# Nanobody substitutions against acyl carrier protein

Target, acyl carrier protein: MSLQEAESKISTKDQTSKSLQQESTVFNRVKGIVVQQLGVDSQQVTLQANFSEDLGADSLDTVELVMAIEEEFGIEIPDENAEKIVRLSDAVEFIKKAIKSN

Starting nanobody, numbered sequentially along the chain: QVQLQESGGGLVQPGGSLRLSCAASGFTFSDYFMSWVRQAPGEGREWVSSINKRGSRAYYADSVKGRFTIARDNVKNTLYLLMDSLKSDDTAVYYCARHGGGRHGGLDSWGQGTQVTVSS

Predicted starting complex, target first:
Amino acid sequence: MSLQEAESKISTKDQTSKSLQQESTVFNRVKGIVVQQLGVDSQQVTLQANFSEDLGADSLDTVELVMAIEEEFGIEIPDENAEKIVRLSDAVEFIKKAIKSN
Amino acid sequence: QVQLQESGGGLVQPGGSLRLSCAASGFTFSDYFMSWVRQAPGEGREWVSSINKRGSRAYYADSVKGRFTIARDNVKNTLYLLMDSLKSDDTAVYYCARHGGGRHGGLDSWGQGTQVTVSS
Repeated sequence: MSLQEAESKISTKDQTSKSLQQESTVFNRVKGIVVQQLGVDSQQVTLQANFSEDLGADSLDTVELVMAIEEEFGIEIPDENAEKIVRLSDAVEFIKKAIKSN
Repeated sequence: QVQLQESGGGLVQPGGSLRLSCAASGFTFSDYFMSWVRQAPGEGREWVSSINKRGSRAYYADSVKGRFTIARDNVKNTLYLLMDSLKSDDTAVYYCARHGGGRHGGLDSWGQGTQVTVSS
């Protein structure tokens, strides 16, 4: 293994770790909101969890979650984007883009 | 003691308008998300509208979107619901409600309600 290959592997791993750290931070903040608002077990709140089908959110819960997320992150979630947020990963991805654009 | 007192309901003809008010006391009004919910005879409570703490973002049920407007005045500690183009299906008791954000989430306080009757 050449020095360049070793440096490339280290660099790739470093970028992956930073990306995972950023997602974990946003995910953990969103997870905290969801656990508090919906009263669900934190173990149920995964990236793949569907707010309605897996976590039992109704329309009021969904609006409350959107308002709490906007407050927590200082962002705005347009209605057209809010309609596409059906699971935690959707919310995390939108928040990451919104924070990056600001 | 948290107190919410709704007013402004009444009897109107279809297509008419009403303005509901909700006077809040016993808590820091501007720290809470607020909502209107309604209950028609023989039915459960139906969410109508919500507003964020500053009043800069509002949310509506599909059934009232474009006809109702929620607003708040954090100086007067008052929540409003401006209802236009009223239909008979809007007949209900309307409740002003505060979001608690506790373990069960959702609404933790509401008033005694104000009756809105839309009659042809």

Every structure and every effect on binding described here is a computer prediction rather than a measurement.

## Arg57→Phe and His99→Tyr

The binder's Arg57, in CDR2, forms salt bridges with target Glu70 and Glu76 and a hydrogen bond to the Ile77 backbone. Its His99, in CDR3, hydrogen-bonds to target Glu64. What happens with Phe and Tyr in their places?

Prediction: The mutant scores far below the starting design, which remains the reference for comparison. It cannot be placed reliably on the target, so lost polar bonds are only a possible cause.

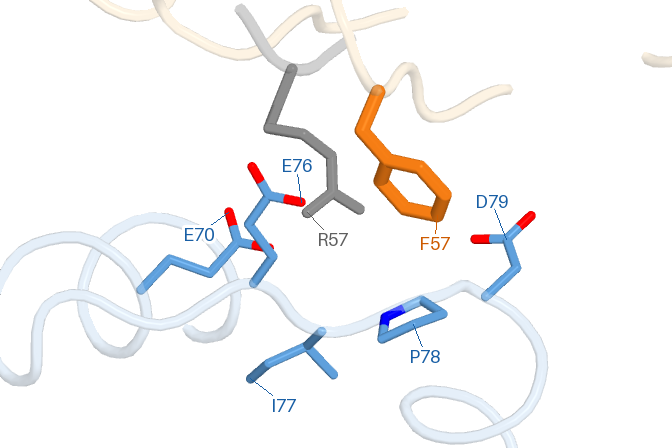
Arg57→Phe near target Glu70, Glu76 and Ile77, with the old side chain gray, the new one orange and target residues blue. The close-ups each come from a single predicted structure, whose polar contacts are dashed; only those that persist from model to model count as bonds in the text.

## Ile51→Tyr and Lys53→Tyr

In CDR2, Ile51 grazes target Met67 and Lys53 rests against target Glu71. How do two tyrosines fare?

Prediction: The pair is expected to hurt. No dependable binding arrangement emerges, but added bulk or the loss of a positive charge beside Glu71 could be responsible.

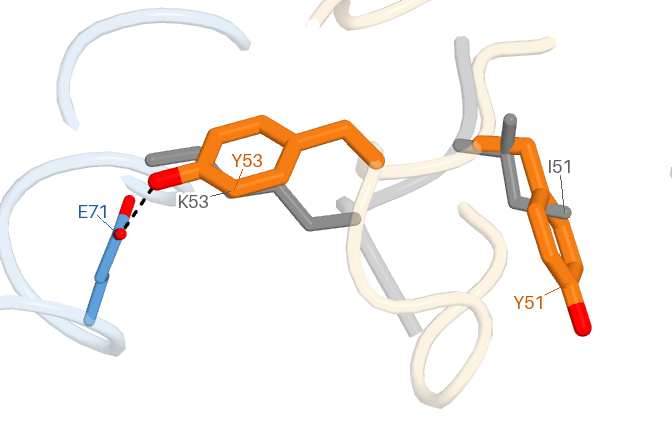
Lys53→Tyr and Ile51→Tyr, with target Glu71.

## Phe33→Met

Phe33, in CDR1, lies against Met67 and Ala68 on a target helix. What does a flexible hydrophobic chain do here?

Prediction: This mutant is a poorer predicted binder, and its placement is uncertain. Hydrophobicity alone may not replace a rigid, flat ring.

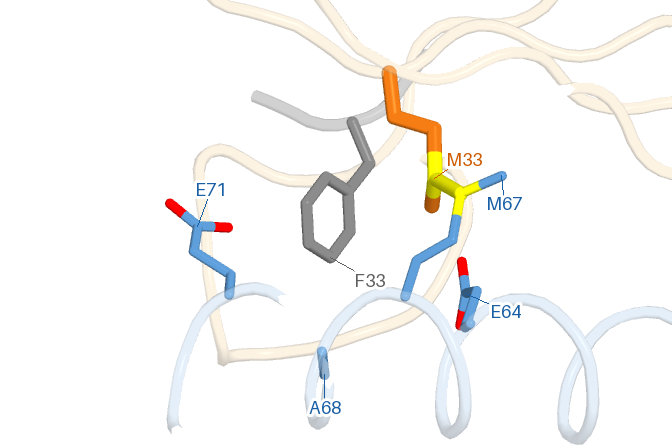
Phe33→Met beside target Met67 and Ala68.

## Phe33→His

What if histidine takes over Phe33's place against target Met67 and Ala68?

Prediction: The substitution is predicted to be tolerated, scoring about level with the reference, and is not carried forward. His33 keeps the Met67 contact, while binder Trp47 gains target Ser59 and binder Ser50 loses Met67. A flat ring may matter more here than hydrophobicity.

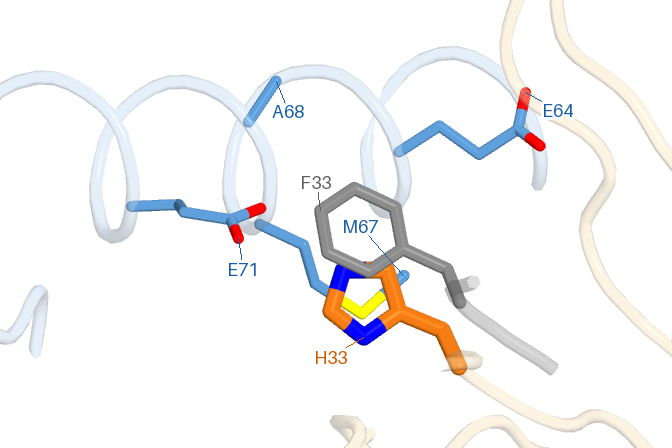
Phe33→His beside target Met67 and Ala68.

## His99→Ile and Gly102→Arg

In CDR3, His99 hydrogen-bonds to target Glu64, and Gly102 just reaches target Gln36. What follows from replacing both?

Prediction: The mutant scores below the reference and has no trustworthy placement. Isoleucine's side chain cannot hydrogen-bond to Glu64, a plausible cost, although the substitutions are not separated.

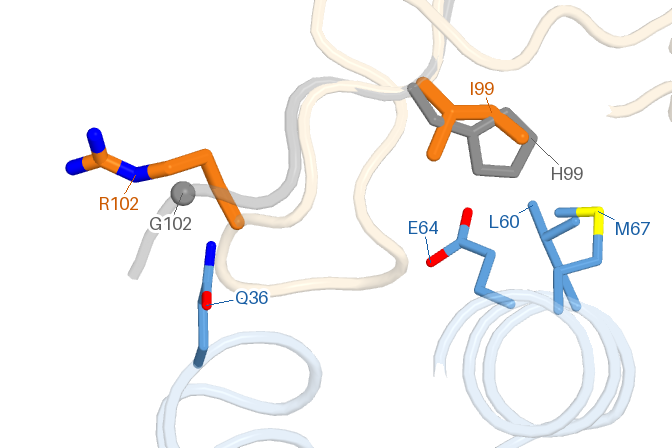
His99→Ile and Gly102→Arg, with target Gln36 and Glu64.

## Tyr59→His and Gly102→Arg

Tyr59, in CDR2, touches target Val63, Val66 and Met67 and hydrogen-bonds to Glu70, while binder Gly102 skims target Gln36. How do histidine and arginine compare?

Prediction: The pair is predicted to be advantageous and becomes the reference. His59 gives up Val66 but hydrogen-bonds to both Glu70 and Asp79 of the target, whereas Arg102 still only skims Gln36. Histidine's two ring nitrogens may suit a site between two acids. Elsewhere, binder Asp62 comes close to the like-charged target Glu83.

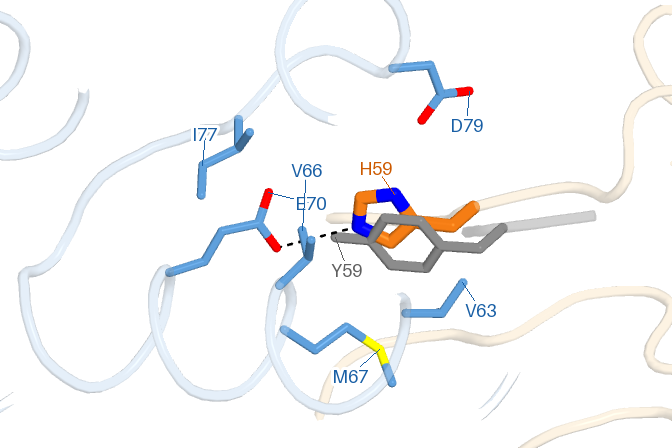
Tyr59→His among target Val63, Met67, Glu70 and Asp79.

## Ile51→Val and Gly105→Arg

Binder Ile51 has marginal contact with target Met67, as does Gly105, in CDR3, with target Gln37 and Glu64. What comes of shortening one and lengthening the other?

Prediction: The mutant is a better predicted binder, and both substitutions enter the reference. Val51 stays peripheral. Arg105 lies along target Gln37 and Leu38, hydrogen-bonds to the Leu38 and Gly56 backbones, and forms a salt bridge with Asp61. These contacts make arginine the likelier contributor, without proving it.

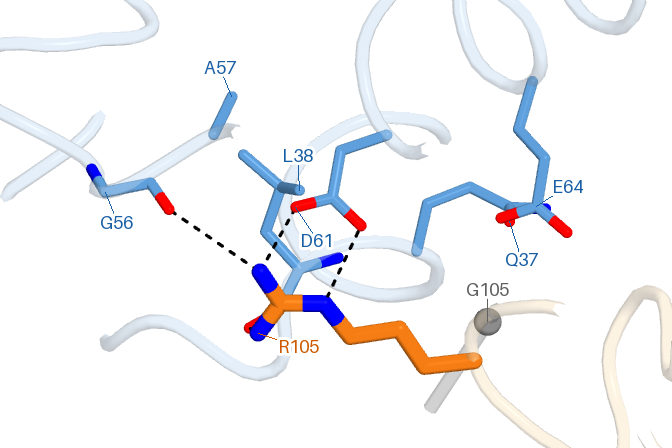
Gly105→Arg with target Gln37, Leu38, Gly56 and Asp61.

## His59→Asn

Binder His59 touches target Met67 and hydrogen-bonds to Glu70 and Asp79. How does asparagine, another hydrogen-bond donor, perform?

Prediction: It is predicted to be very damaging, and the binding arrangement becomes uncertain. Asparagine may be too short to span both acids, and it has no ring to set against Met67.

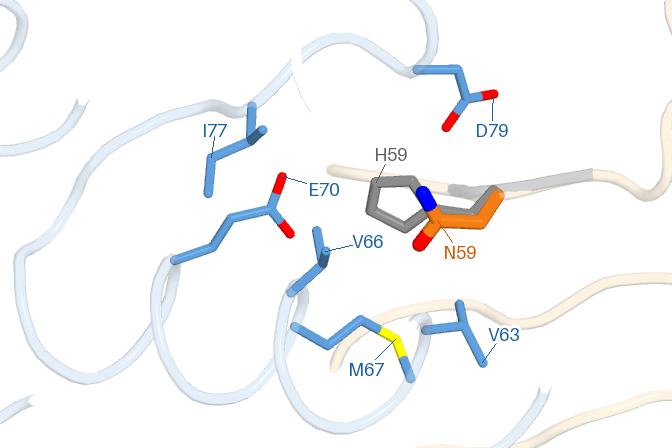
His59→Asn, overlaid on the reference's pose, with target Met67, Glu70 and Asp79.

## Phe33→Asn and Asn52→Phe

Binder Phe33 now contacts target Met67, Ala68 and Glu71, while Asn52, in CDR2, brushes Met67. What if they trade side chains?

Prediction: The swap scores far below the reference. Both new residues touch Met67, but position 33 loses Ala68 and Glu71, and binder Lys53 also loses its packing against Glu71. A ring at 52 apparently cannot stand in for one at 33.

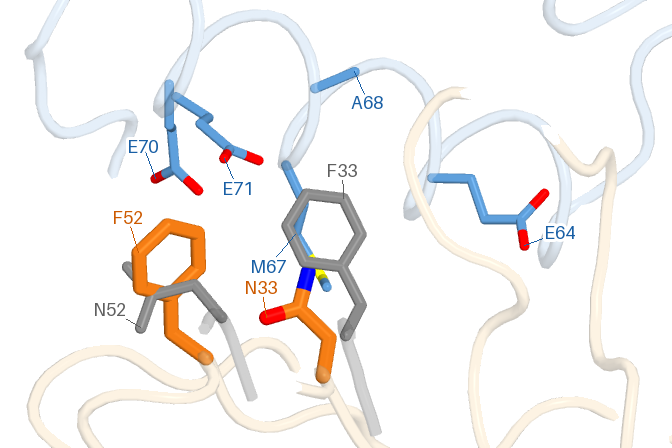
Phe33→Asn and Asn52→Phe near target Met67, Ala68 and Glu71.

## His59→Tyr and Arg105→Gly

Binder His59 bonds to target Glu70 and Asp79, and binder Arg105 to target Asp61, Leu38 and Gly56. What does restoring the starting residues do?

Prediction: The reversal is expected to hurt greatly. Tyr59 covers target Val63, Val66 and Met67 but lacks the Asp79 bond, and Gly105 only grazes target Glu64. The binder's Val51 and Arg102 are still present, so they seem unable to sustain the earlier gains alone.

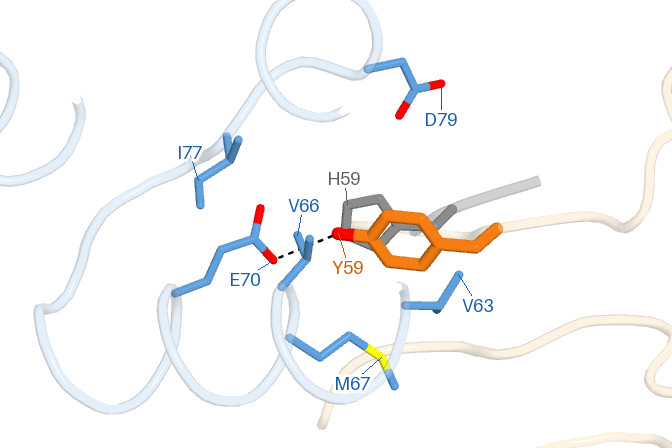
His59→Tyr among target Val63, Val66, Glu70 and Asp79.

## Arg102→Glu and Gly106→Leu

In CDR3, Arg102 now leans on target Gln36, and the Gly106 backbone hydrogen-bonds to target Glu64. What is the effect of reversing a charge and adding bulk?

Prediction: The mutant is a much poorer predicted binder. Leu106 touches target Asp61 and Glu64 but lacks the backbone bond, and Glu102 hardly reaches Gln36. Leucine may displace the loop, and glutamate may be repelled by this acidic surface.

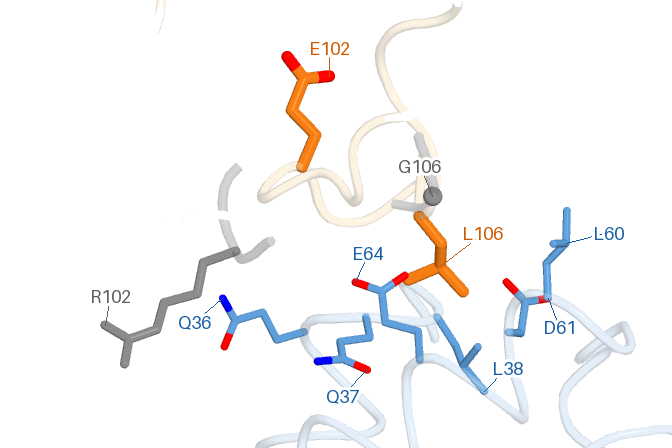
Gly106→Leu and Arg102→Glu, with target Gln36, Asp61 and Glu64.

## Arg57→Phe

Binder Arg57 still pairs with target Glu70 and Glu76 and bonds to the Ile77 backbone. How does phenylalanine fare as a single substitution?

Prediction: It is predicted to be helpful and joins the reference. Phe57 lies against target Glu70 and the loop residues Glu76, Ile77 and Pro78, and binder His59 gains packing with target Asp79. Broad ring contact seems to outweigh the salt bridges. This casts suspicion on His99→Tyr in the first mutant, though the surrounding sequence has since changed.

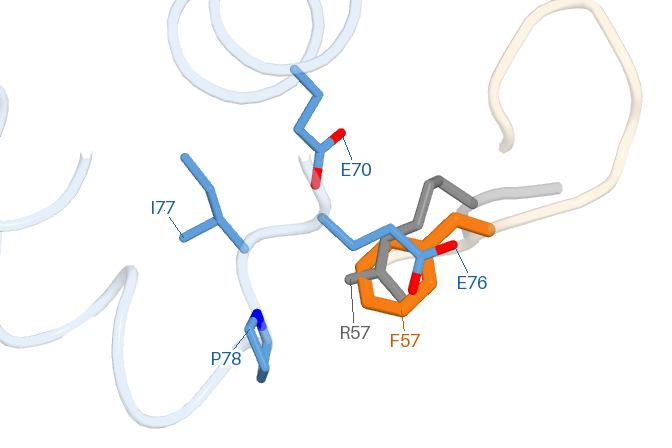
Arg57→Phe with target Glu70, Glu76, Ile77 and Pro78.

## Ser56→Asp and Gly101→Tyr

Ser56, in CDR2, has only glancing contact with target Glu76, as does Gly101, in CDR3, with target Gln37. What happens when both change?

Prediction: The pair is predicted to be very harmful. Neither new residue holds a lasting contact, and binder Phe57 shifts from target Ile77 and Pro78 to Ile75. Repulsion near Glu76 or a reshaped CDR3 could be acting indirectly.

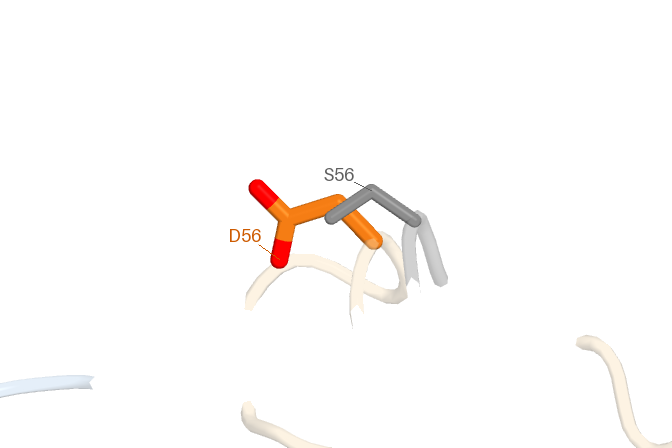
Ser56→Asp, with no target residue near enough to draw.

## Phe57→Tyr and Gly106→Tyr

Binder Phe57 covers target Glu70 and Glu76 through Pro78, while binder Gly106 makes a backbone bond to target Glu64. How does tyrosine do at both sites?

Prediction: The mutant scores well below the reference. Tyr57 retains only Glu76, and Tyr106 loses the Glu64 bond. Either the added hydroxyl or crowding at 106 could explain the large drop.

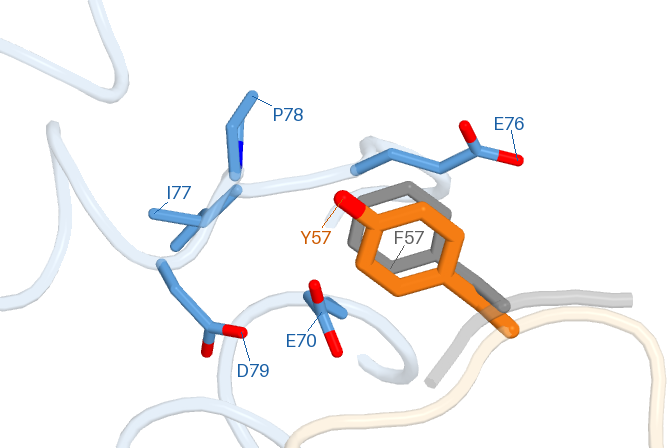
Phe57→Tyr near target Glu76, Ile77 and Pro78.

## Lys53→Ser and Ala58→Val

In CDR2, Lys53 now forms a salt bridge with target Glu71, and Ala58 brushes target Asp79. What do serine and valine bring?

Prediction: Together they are expected to hurt considerably. Ser53 scarcely reaches Glu71, Val58 has no stable partner, and binder Phe57 slips off target Ile77 and Pro78. A new hydrogen bond from binder Asn52 to Glu71 seemingly fails to offset these losses.

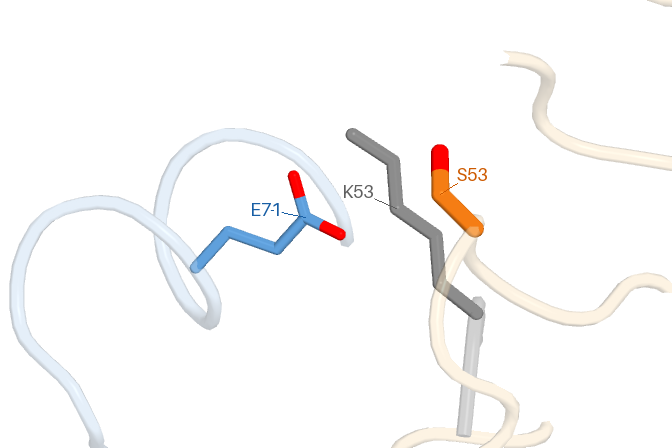
Lys53→Ser beside target Glu71.

## Arg105→His

Binder Arg105 engages target Gln37, Leu38, Gly56 and Asp61. How does histidine compare?

Prediction: This mutant scores below the reference. His105 still touches Gln37 and Leu38 and bonds to the Gln37 backbone, but the Asp61 salt bridge and arginine's backbone bonds vanish. Histidine is probably too short and too weakly charged.

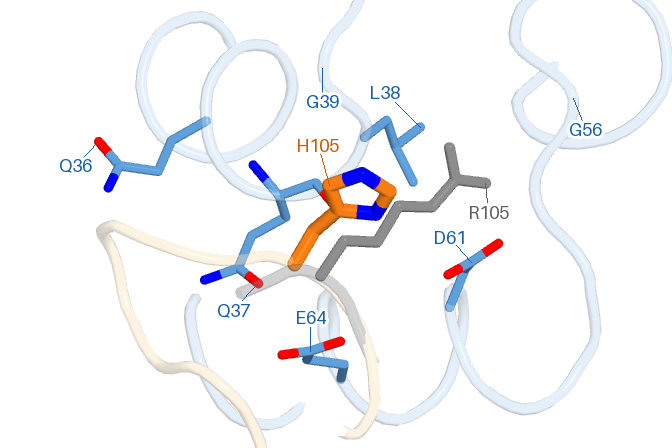
Arg105→His with target Gln37, Leu38, Gly56 and Asp61.

## Phe33→Trp and Arg102→Ser

Binder Phe33 sits against target Met67 and Ala68, and binder Arg102 against target Gln36. What results from enlarging the first and shrinking the second?

Prediction: The combination is predicted to be damaging. Trp33 contacts target Val63, Met67 and Glu70, while Ser102 hydrogen-bonds to target Glu71. Binder Phe57 loses Glu70, and Arg105 loses its bond to target Gly56. These changed partners suggest a shifted, less favorable fit.

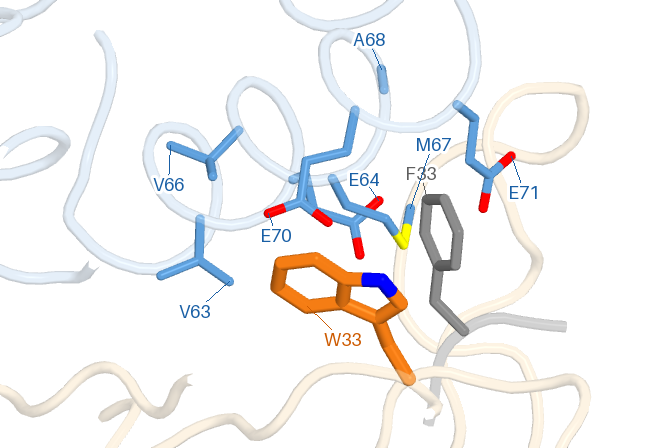
Phe33→Trp among target Val63, Met67, Ala68 and Glu70.

## Gly101→Asp and Arg105→Lys

Binder Gly101 skims target Gln37, while binder Arg105 bonds to target Asp61 and the Leu38 and Gly56 backbones. What happens with aspartate and lysine?

Prediction: The result is a poorer predicted binder. Lys105 rests on Gln37 and Leu38 without the salt bridge or backbone bonds, and Asp101 finds no regular partner. Charge alone may not replace arginine's forked, hydrogen-bonding tip, though Asp101 could share the blame.

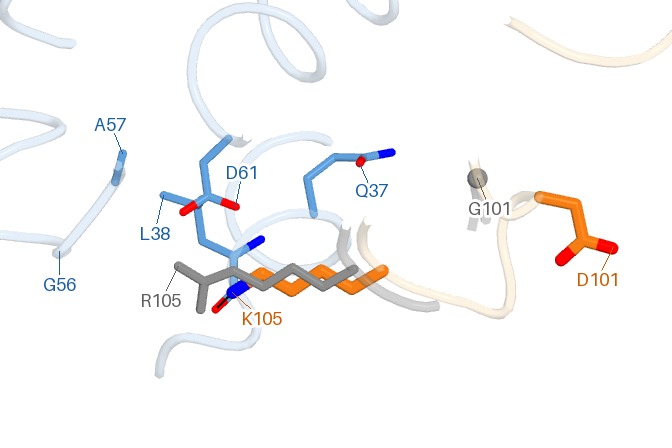
Arg105→Lys and Gly101→Asp, with target Gln37, Leu38 and Asp61.

## Ser50→Thr

Ser50, in CDR2, lies against target Met67. What does one extra methyl group do?

Prediction: It is predicted to be highly damaging. Thr50 touches target Val63 as well as Met67, while binder Phe57 loses target Pro78. Crowding is possible, but these modest contact changes do not explain so large a drop.

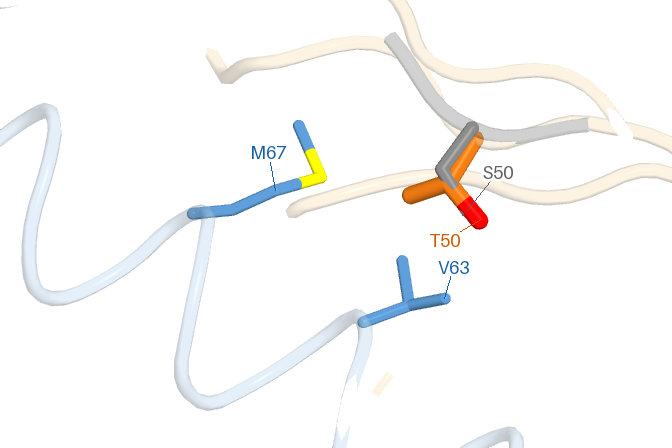
Ser50→Thr beside target Val63 and Met67.

## The final design

The best design carries Ile51→Val, Arg57→Phe, Tyr59→His, Gly102→Arg and Gly105→Arg. It is a far better predicted binder than the start, and its interface is modelled with moderate confidence.

Final sequence: QVQLQESGGGLVQPGGSLRLSCAASGFTFSDYFMSWVRQAPGEGREWVSSVNKRGSFAHYADSVKGRFTIARDNVKNTLYLLMDSLKSDDTAVYYCARHGGRRHRGLDSWGQGTQVTVSS

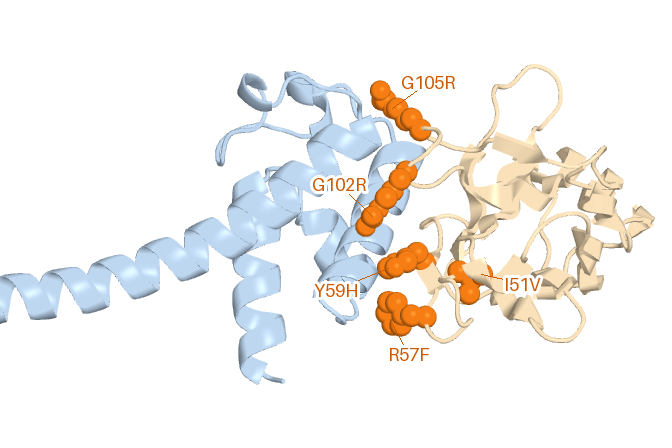
The final complex, with the target pale blue, the binder pale orange and side chains that differ from the start as orange spheres.

## What this target wants from a binder

The predictions favor rings and well-placed hydrogen-bond donors against an acidic surface surrounding target Met67. The clearest preferences in the binder are phenylalanine at 57 against the target's Glu76–Pro78 loop, histidine at 59 between target Glu70 and Asp79, and arginine at 105 reaching target Asp61 and nearby backbone. Binder position 33 suits a moderately sized flat ring, phenylalanine or histidine, and position 50 favors serine over threonine.

Paired substitutions suggest, less firmly, keeping binder Lys53 beside target Glu71, and binder His99 and Gly106 bonded to target Glu64. The separate value of binder Val51 and Arg102 is unknown.

The predictions argue against shortening binder residues 59 or 105 and, again only from pairs, against bulk at 106 or new acids at 56, 101 and 102. Charge matching alone is an incomplete guide: arginine is favored at 105, yet at 57 a neutral ring scores above an arginine with its salt bridges intact.